The target is a DUF2624 family protein from Erysipelotrichales, and the sequence used here may be a single domain of it.

Target sequence: MNIENELIIYSLKGGCYMTNWQIVNHRLQNLSLHNLKEICYAHNISMEERDLELILQIIKNNPYSIVNEEYTPILFIEISNVTNKATCDKFKPIIEKEYLIH

Starting minibinder sequence: SELETLLRIKKKLAKLLKIAEEMEPNPEFEKLVNEVIREAELVAGDDYEDLKRTAKKALKAFKKGDYLSAARYAGEVLFVINQHVAAAEAALAQ

Modelled complex:
């Protein structure tokens, strides 16, 4: 994804900008399985590849979830449903500490 | 003020999400959706018709027992409201 083009549009137009949450949402839609694996590795979170694929699909199907803290409990229910509670619990720090948006 | 109305709507949307999280019928959901639609007309500008349509989808899903879809639609409405909150806060800071 070309984040520079999005920031250029934000800067150049002045009155037509992407807010921080729109930028975050754009980054999430360009998140790859490789990136998610690297984030897990960097934070010592051991996750099966198939579980990460399912979680990634949930994140991309709900682009509003991470930017809206009020949605986070629903997101965890969704993750638990396609994986299990233990897998969701391992993934929670990635969401709660905002590792996907830094 | 516009910001005060937006913040009240935001609190009601947060309540909708908490109700949907419980995964069970609750008559307060429809009441709150109708309040959000009524109040959003005052402050949502050009976004109002899309917001209203999405809020009605949330209510329809909730009545069918599809609580996760209801939460998704309520989350979409909350996203739009947060855009308006940010814009209203920026206008006050000028």

All structures and binding outcomes here are computational predictions, and none has been measured.

The first variant carries L17→V, E21→S and F79→Y, and relative to the parent sequence its predicted interaction with the target is weaker. On binder helix 1, L17 lies against the target's E70 and Y71, and E21 against its P73 and I74. The shorter replacements reach less far, with valine keeping only Y71 and serine only I74. On helix 4, the tyrosine retains the phenylalanine's contacts with target W21, Y64 and V67 and adds Q22, while binder Q83 gains a hydrogen bond to target T19. Thinner packing along helix 1 may outweigh those gains, though this variant cannot separate the mutations. The starting design remains the parent.

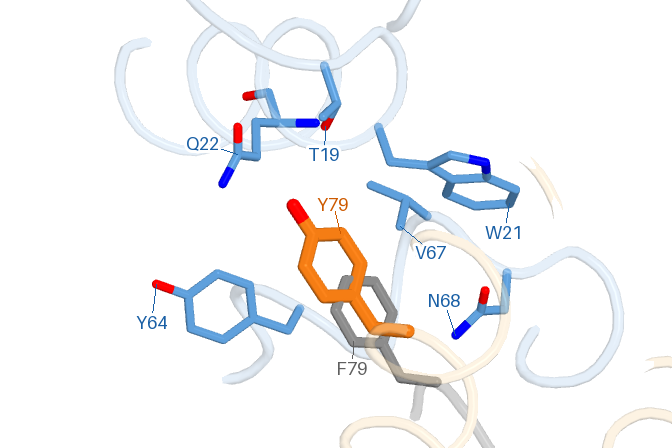
F79→Y among target T19, W21, Q22, Y64, V67 and N68, with the old side chain in gray, the new one in orange and the target's residues in blue. Throughout, dashed lines are the polar contacts of just the one model drawn; only those that persist from model to model count as bonds in the text.

Next the binder receives L17→V, A20→F and F79→I, and the predicted outcome is a steep decline in binding. The binder shifts on the target. V17 now meets target P73 and I74, and position 20 on helix 1, which only grazed I74 as alanine, only grazes I77 as phenylalanine. I79 keeps target Y64 but trades W21 and V67 for N68 and Y71. New contacts form, including a salt bridge from binder K10 to target E70, but the hydrogen bonds from binder R72 to target N62 and from the G75 backbone to target N68 are lost. A branched aliphatic side chain may be a poor substitute for a ring beside W21, although any of the mutations could be responsible.

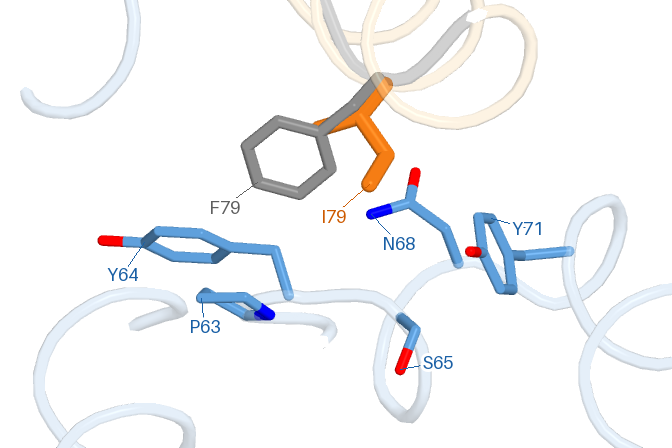
F79→I with target P63, Y64, S65, N68 and Y71, the old binder superimposed on the new pose.

Against this target, E21→I alone makes for a worse predicted binder. Like the glutamate, the isoleucine rests on target P73 and I74, and it reaches I77 as well. A hydrophobic residue on a hydrophobic patch looks like a good match, so the contacts do not explain the decline. Perhaps the glutamate's charge matters, or its ability to pack with its stem while leaving a polar tip in solvent.

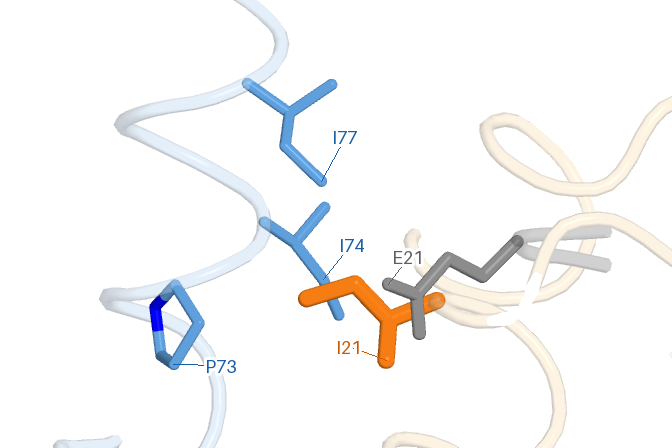
E21→I beside target P73, I74 and I77.

Comparing A71→Q with the parent sequence, the advantage in predicted binding goes to the parent by a wide margin. Binder A71, on helix 4, sits directly against target I74, and with glutamine there the complex can no longer be modelled with confidence. The likely reading is that the helix approaches closely enough for a methyl group but leaves no room for a longer, polar side chain.

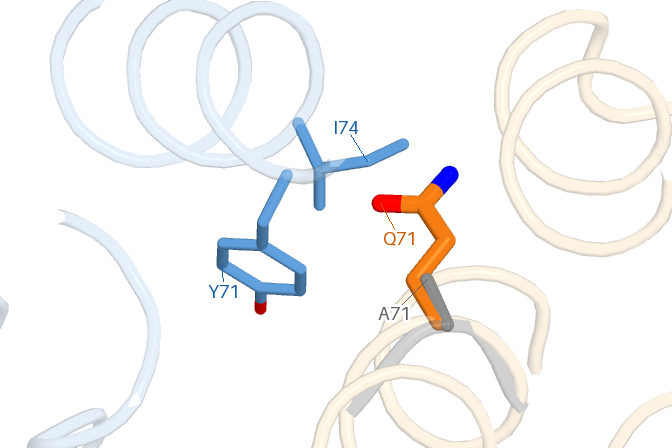
A71→Q near target Y71 and I74, with the variant superimposed on the earlier design's pose.

The variant combining L17→V, E21→S and L78→Y shows much poorer predicted binding. No reliable arrangement of the two proteins emerges, so there are no new contacts to read. In the parent, L78 on helix 4 lies against target N68 and E70, and a tyrosine ring could crowd that spot. The other two mutations shorten helix 1 side chains that touch the target, and both were in the weaker first variant, so the tyrosine cannot take the blame alone.

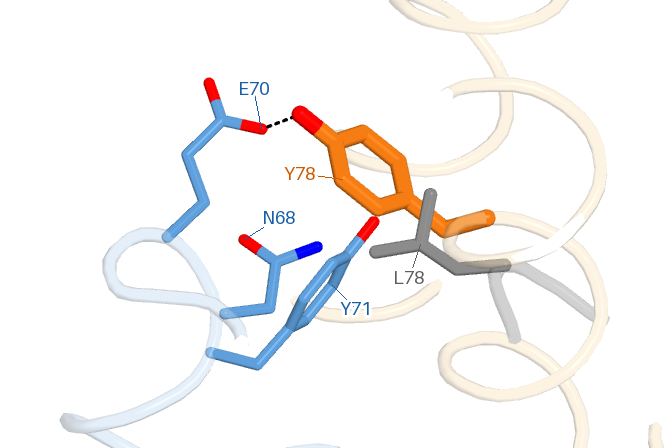
L78→Y with target N68, E70 and Y71.

Relative to the parent sequence, E21→M makes the predicted interaction far weaker. The glutamate's packing on target P73 and I74 gives way to a complex too uncertain to interpret. Methionine is flexible and close to glutamate in length, so simple crowding is an unconvincing explanation. Taken with the isoleucine, it suggests that this position needs something a greasy side chain lacks, possibly the carboxylate.

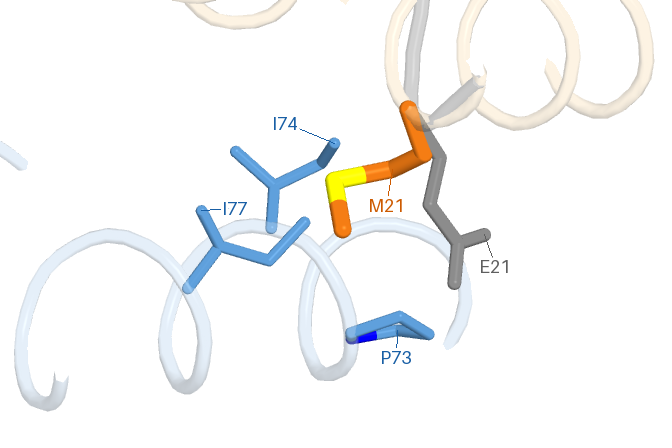
E21→M near target P73, I74 and I77, with the variant placed on the earlier design's pose.

With L78→T, the computed outcome for binding is a decline. Leucine spans target N68 and E70, whereas threonine touches only N68. The binder shifts and its K10 picks up a salt bridge to target E70, evidently without making up the difference. Threonine offers less nonpolar surface and is less comfortable in a helix, and either could matter here.

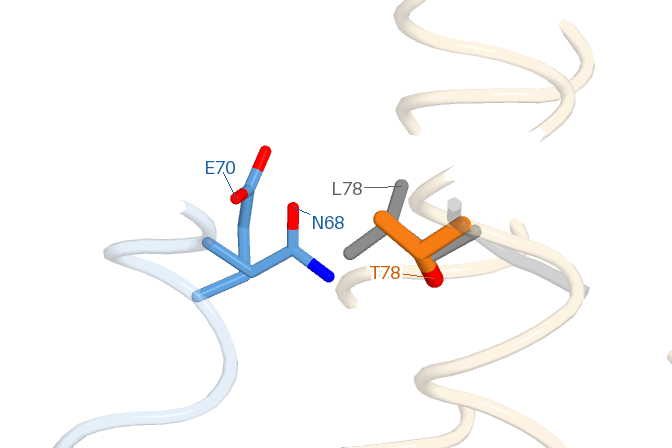
L78→T beside target N68 and E70.

On its own, F79→Y makes for a better predicted binder. The tyrosine packs against the same target residues as the phenylalanine, W21, Y64 and V67, and elsewhere binder R72 loses its hydrogen bond to target N62, so the contacts offer no obvious reason for the gain. Keeping the ring while adding a hydroxyl may suit a partly exposed aromatic patch. The result also suggests that the first variant suffered from its helix 1 mutations. This variant becomes the parent sequence.

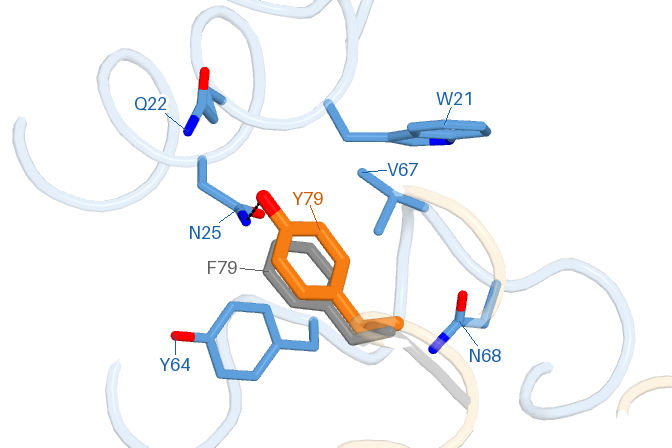
F79→Y among target W21, Q22, N25, Y64, V67 and N68.

When K10→R, A14→V and N82→R are set together against the new parent, the predicted advantage goes to the variant. All three converge on target E70. From helix 1, K10 and A14 scarcely reach it, whereas R10 lies along it and forms a salt bridge, and V14 packs against it. From helix 4, R82 exchanges the asparagine's hydrogen bond to target N68 for another salt bridge to E70 and packing on target Y71. Arginine plausibly suits this site because it brings both reach and positive charge to an exposed carboxylate, but no single mutation can be credited.

The binder also settles into a different position. Its L17 leaves target E70 and gains P73 and I74, its E21 gains target F76, and both its E21 and A71 lose target I74. All three mutations join Y79 in the parent sequence.

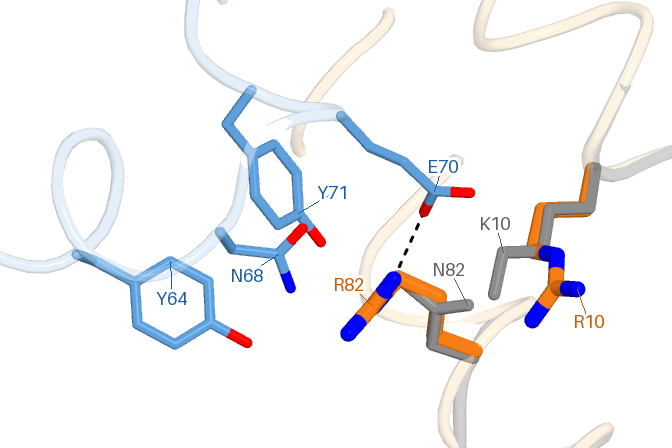
N82→R and K10→R with target Y64, N68, E70 and Y71, the old binder superimposed on the new pose.

The Y79→E variant shows essentially unchanged predicted binding. In the shifted pose, binder Y79 packs on target Y64 and makes a backbone hydrogen bond with target Y71. Glutamate gives up the packing, keeps the backbone bond and adds a further hydrogen bond to Y71. The polar contact may compensate for the lost ring, or the side chain may simply matter less in this pose. The parent keeps its tyrosine.

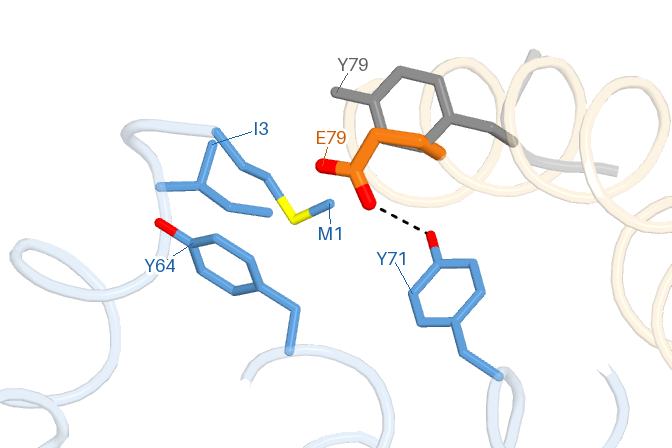
Y79→E with target M1, I3, Y64 and Y71.

Relative to the parent sequence, combining L16→V, S69→N and Y79→E leaves the predicted interaction neither stronger nor weaker. Position 16 on helix 1 and position 69 on helix 4 make no consistent contact with the target before or after. E79 again swaps packing on target Y64 for an extra hydrogen bond to target Y71, while binder L17 loses its contact with Y71 at no apparent cost. None of these mutations is carried forward.

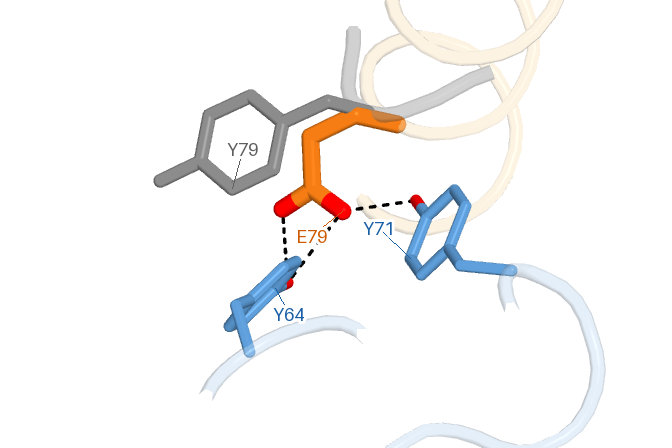
Y79→E beside target Y64 and Y71.

The next mutation is E49→P, and the predicted outcome is no real change in binding. Neither residue at this helix 3 position has a lasting contact with the target, which probably explains the indifference. Proline can disrupt a helix, so a tie in binding should not be read as reassurance about folding stability. The parent retains E49.

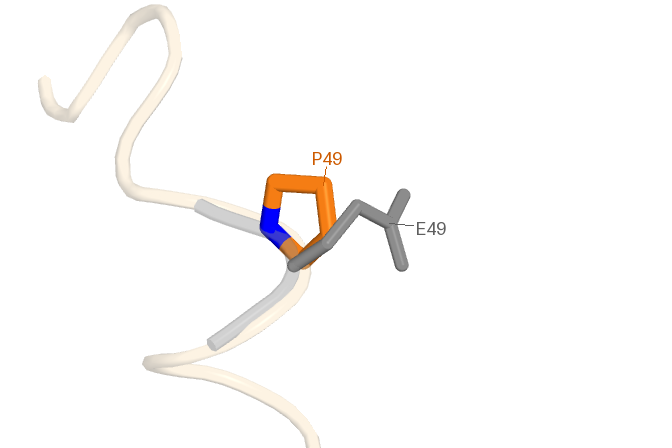
E49→P, with no target residue close enough to be drawn.

Against the target, I9→V makes for a binder predicted to be about as good as the parent. Although position 9 neighbours R10 on helix 1, neither side chain there engages the target in a sustained way. Removing a methylene presumably leaves the binding face intact, and the parent stays as it is.

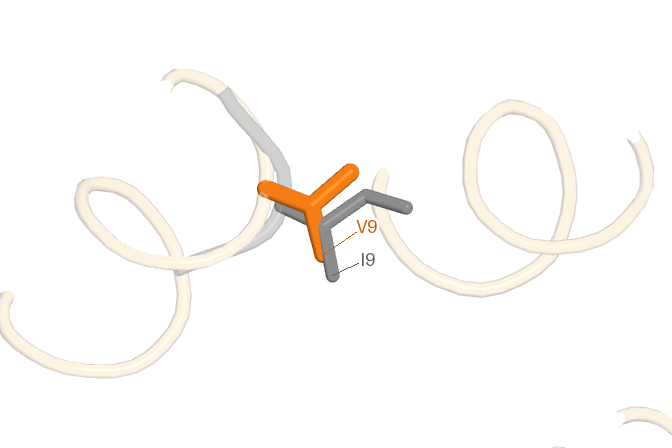
I9→V, with no target residue near enough to show.

Between the L17→F, L68→F and R72→L variant and the parent sequence, predicted binding heavily favors the parent. There, L17 fits against target Y71, P73 and I74, while on helix 4, L68 covers target I77 and E78 and R72 forms a salt bridge with E78. The variant yields no trustworthy model of the complex. Rigid rings may overfill sites that fit leucine, and a leucine at 72 cannot pair with a carboxylate, but these effects cannot be told apart.

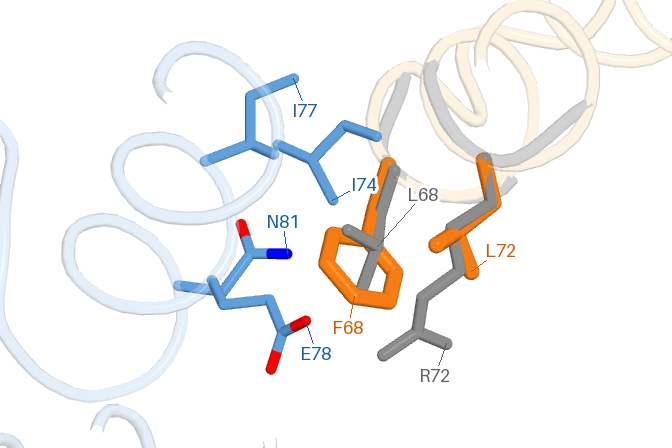
L68→F and R72→L near target I74, I77, E78 and N81, with the variant overlaid on the earlier design's pose.

The D50→N variant shows about the same predicted binding as the parent. Like its helix 3 neighbour, position 50 has no regular contact with the target in either form, so neutralizing its charge appears to matter little. The aspartate stays.

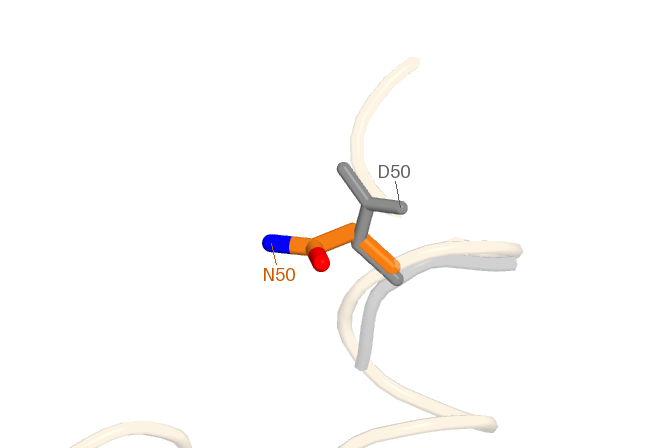
D50→N, with no target residue within drawing distance.

Relative to the parent sequence, R10→E, L17→F and M23→E together make the predicted interaction much weaker. The binder can no longer be placed on the target with confidence. R10→E replaces a salt bridge to target E70 with a like charge, and M23→E puts a carboxylate on the loop where methionine rests against target I77 and S80. L17→F again adds bulk beside target Y71, P73 and I74. Each is a plausible liability, and although both variants with F17 fare badly, neither isolates it.

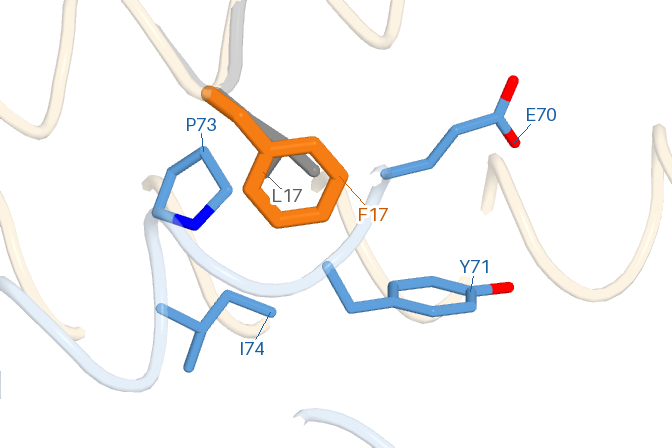
L17→F near target E70, Y71, P73 and I74, with the variant overlaid on the earlier design's pose.

The best design overall carries K10→R, A14→V, F79→Y and N82→R. It is predicted to bind far better than the starting design, and its interface is modelled with confidence.

Final sequence: SELETLLRIRKKLVKLLKIAEEMEPNPEFEKLVNEVIREAELVAGDDYEDLKRTAKKALKAFKKGDYLSAARYAGEVLYVIRQHVAAAEAALAQ

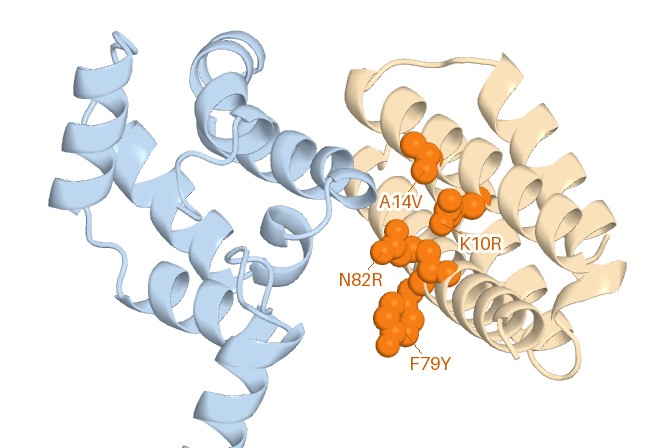
The whole final complex, with the target in pale blue, the binder in pale orange and the side chains that differ from the start as orange spheres.

The predictions favor a binder that surrounds target E70 with positive charge and covers the largely hydrophobic helical surface running from Y71 to I77. Around E70, that means arginines at binder positions 10 and 82 with a valine at 14, a combination tested only as a set. Binder L17 and L78 pack on target Y71, with L17 extending to P73 and I74, while M23 and L68 cover target I77 and R72 pairs with target E78. Glutamate is preferred at binder position 21, where in the final model it lies along target P73, F76 and I77 and forms a salt bridge with K92, which may help explain why hydrophobic replacements fared poorly in the earlier pose. At 79, tyrosine beats phenylalanine in the starting pose, and glutamate does about as well as tyrosine in the final one.

The predictions argue against threonine at binder position 78, isoleucine or methionine at 21, and glutamine in place of the small alanine at 71, all tested before the final pose emerged. More tentatively, since the evidence comes from combined mutations, they discourage shrinking or enlarging L17, putting rings at 68 or 78, removing the positive charge at 72, and placing acids at 10 or 23. The mutations tried away from the interface, at 9, 16, 49, 50 and 69, leave predicted binding about where it was.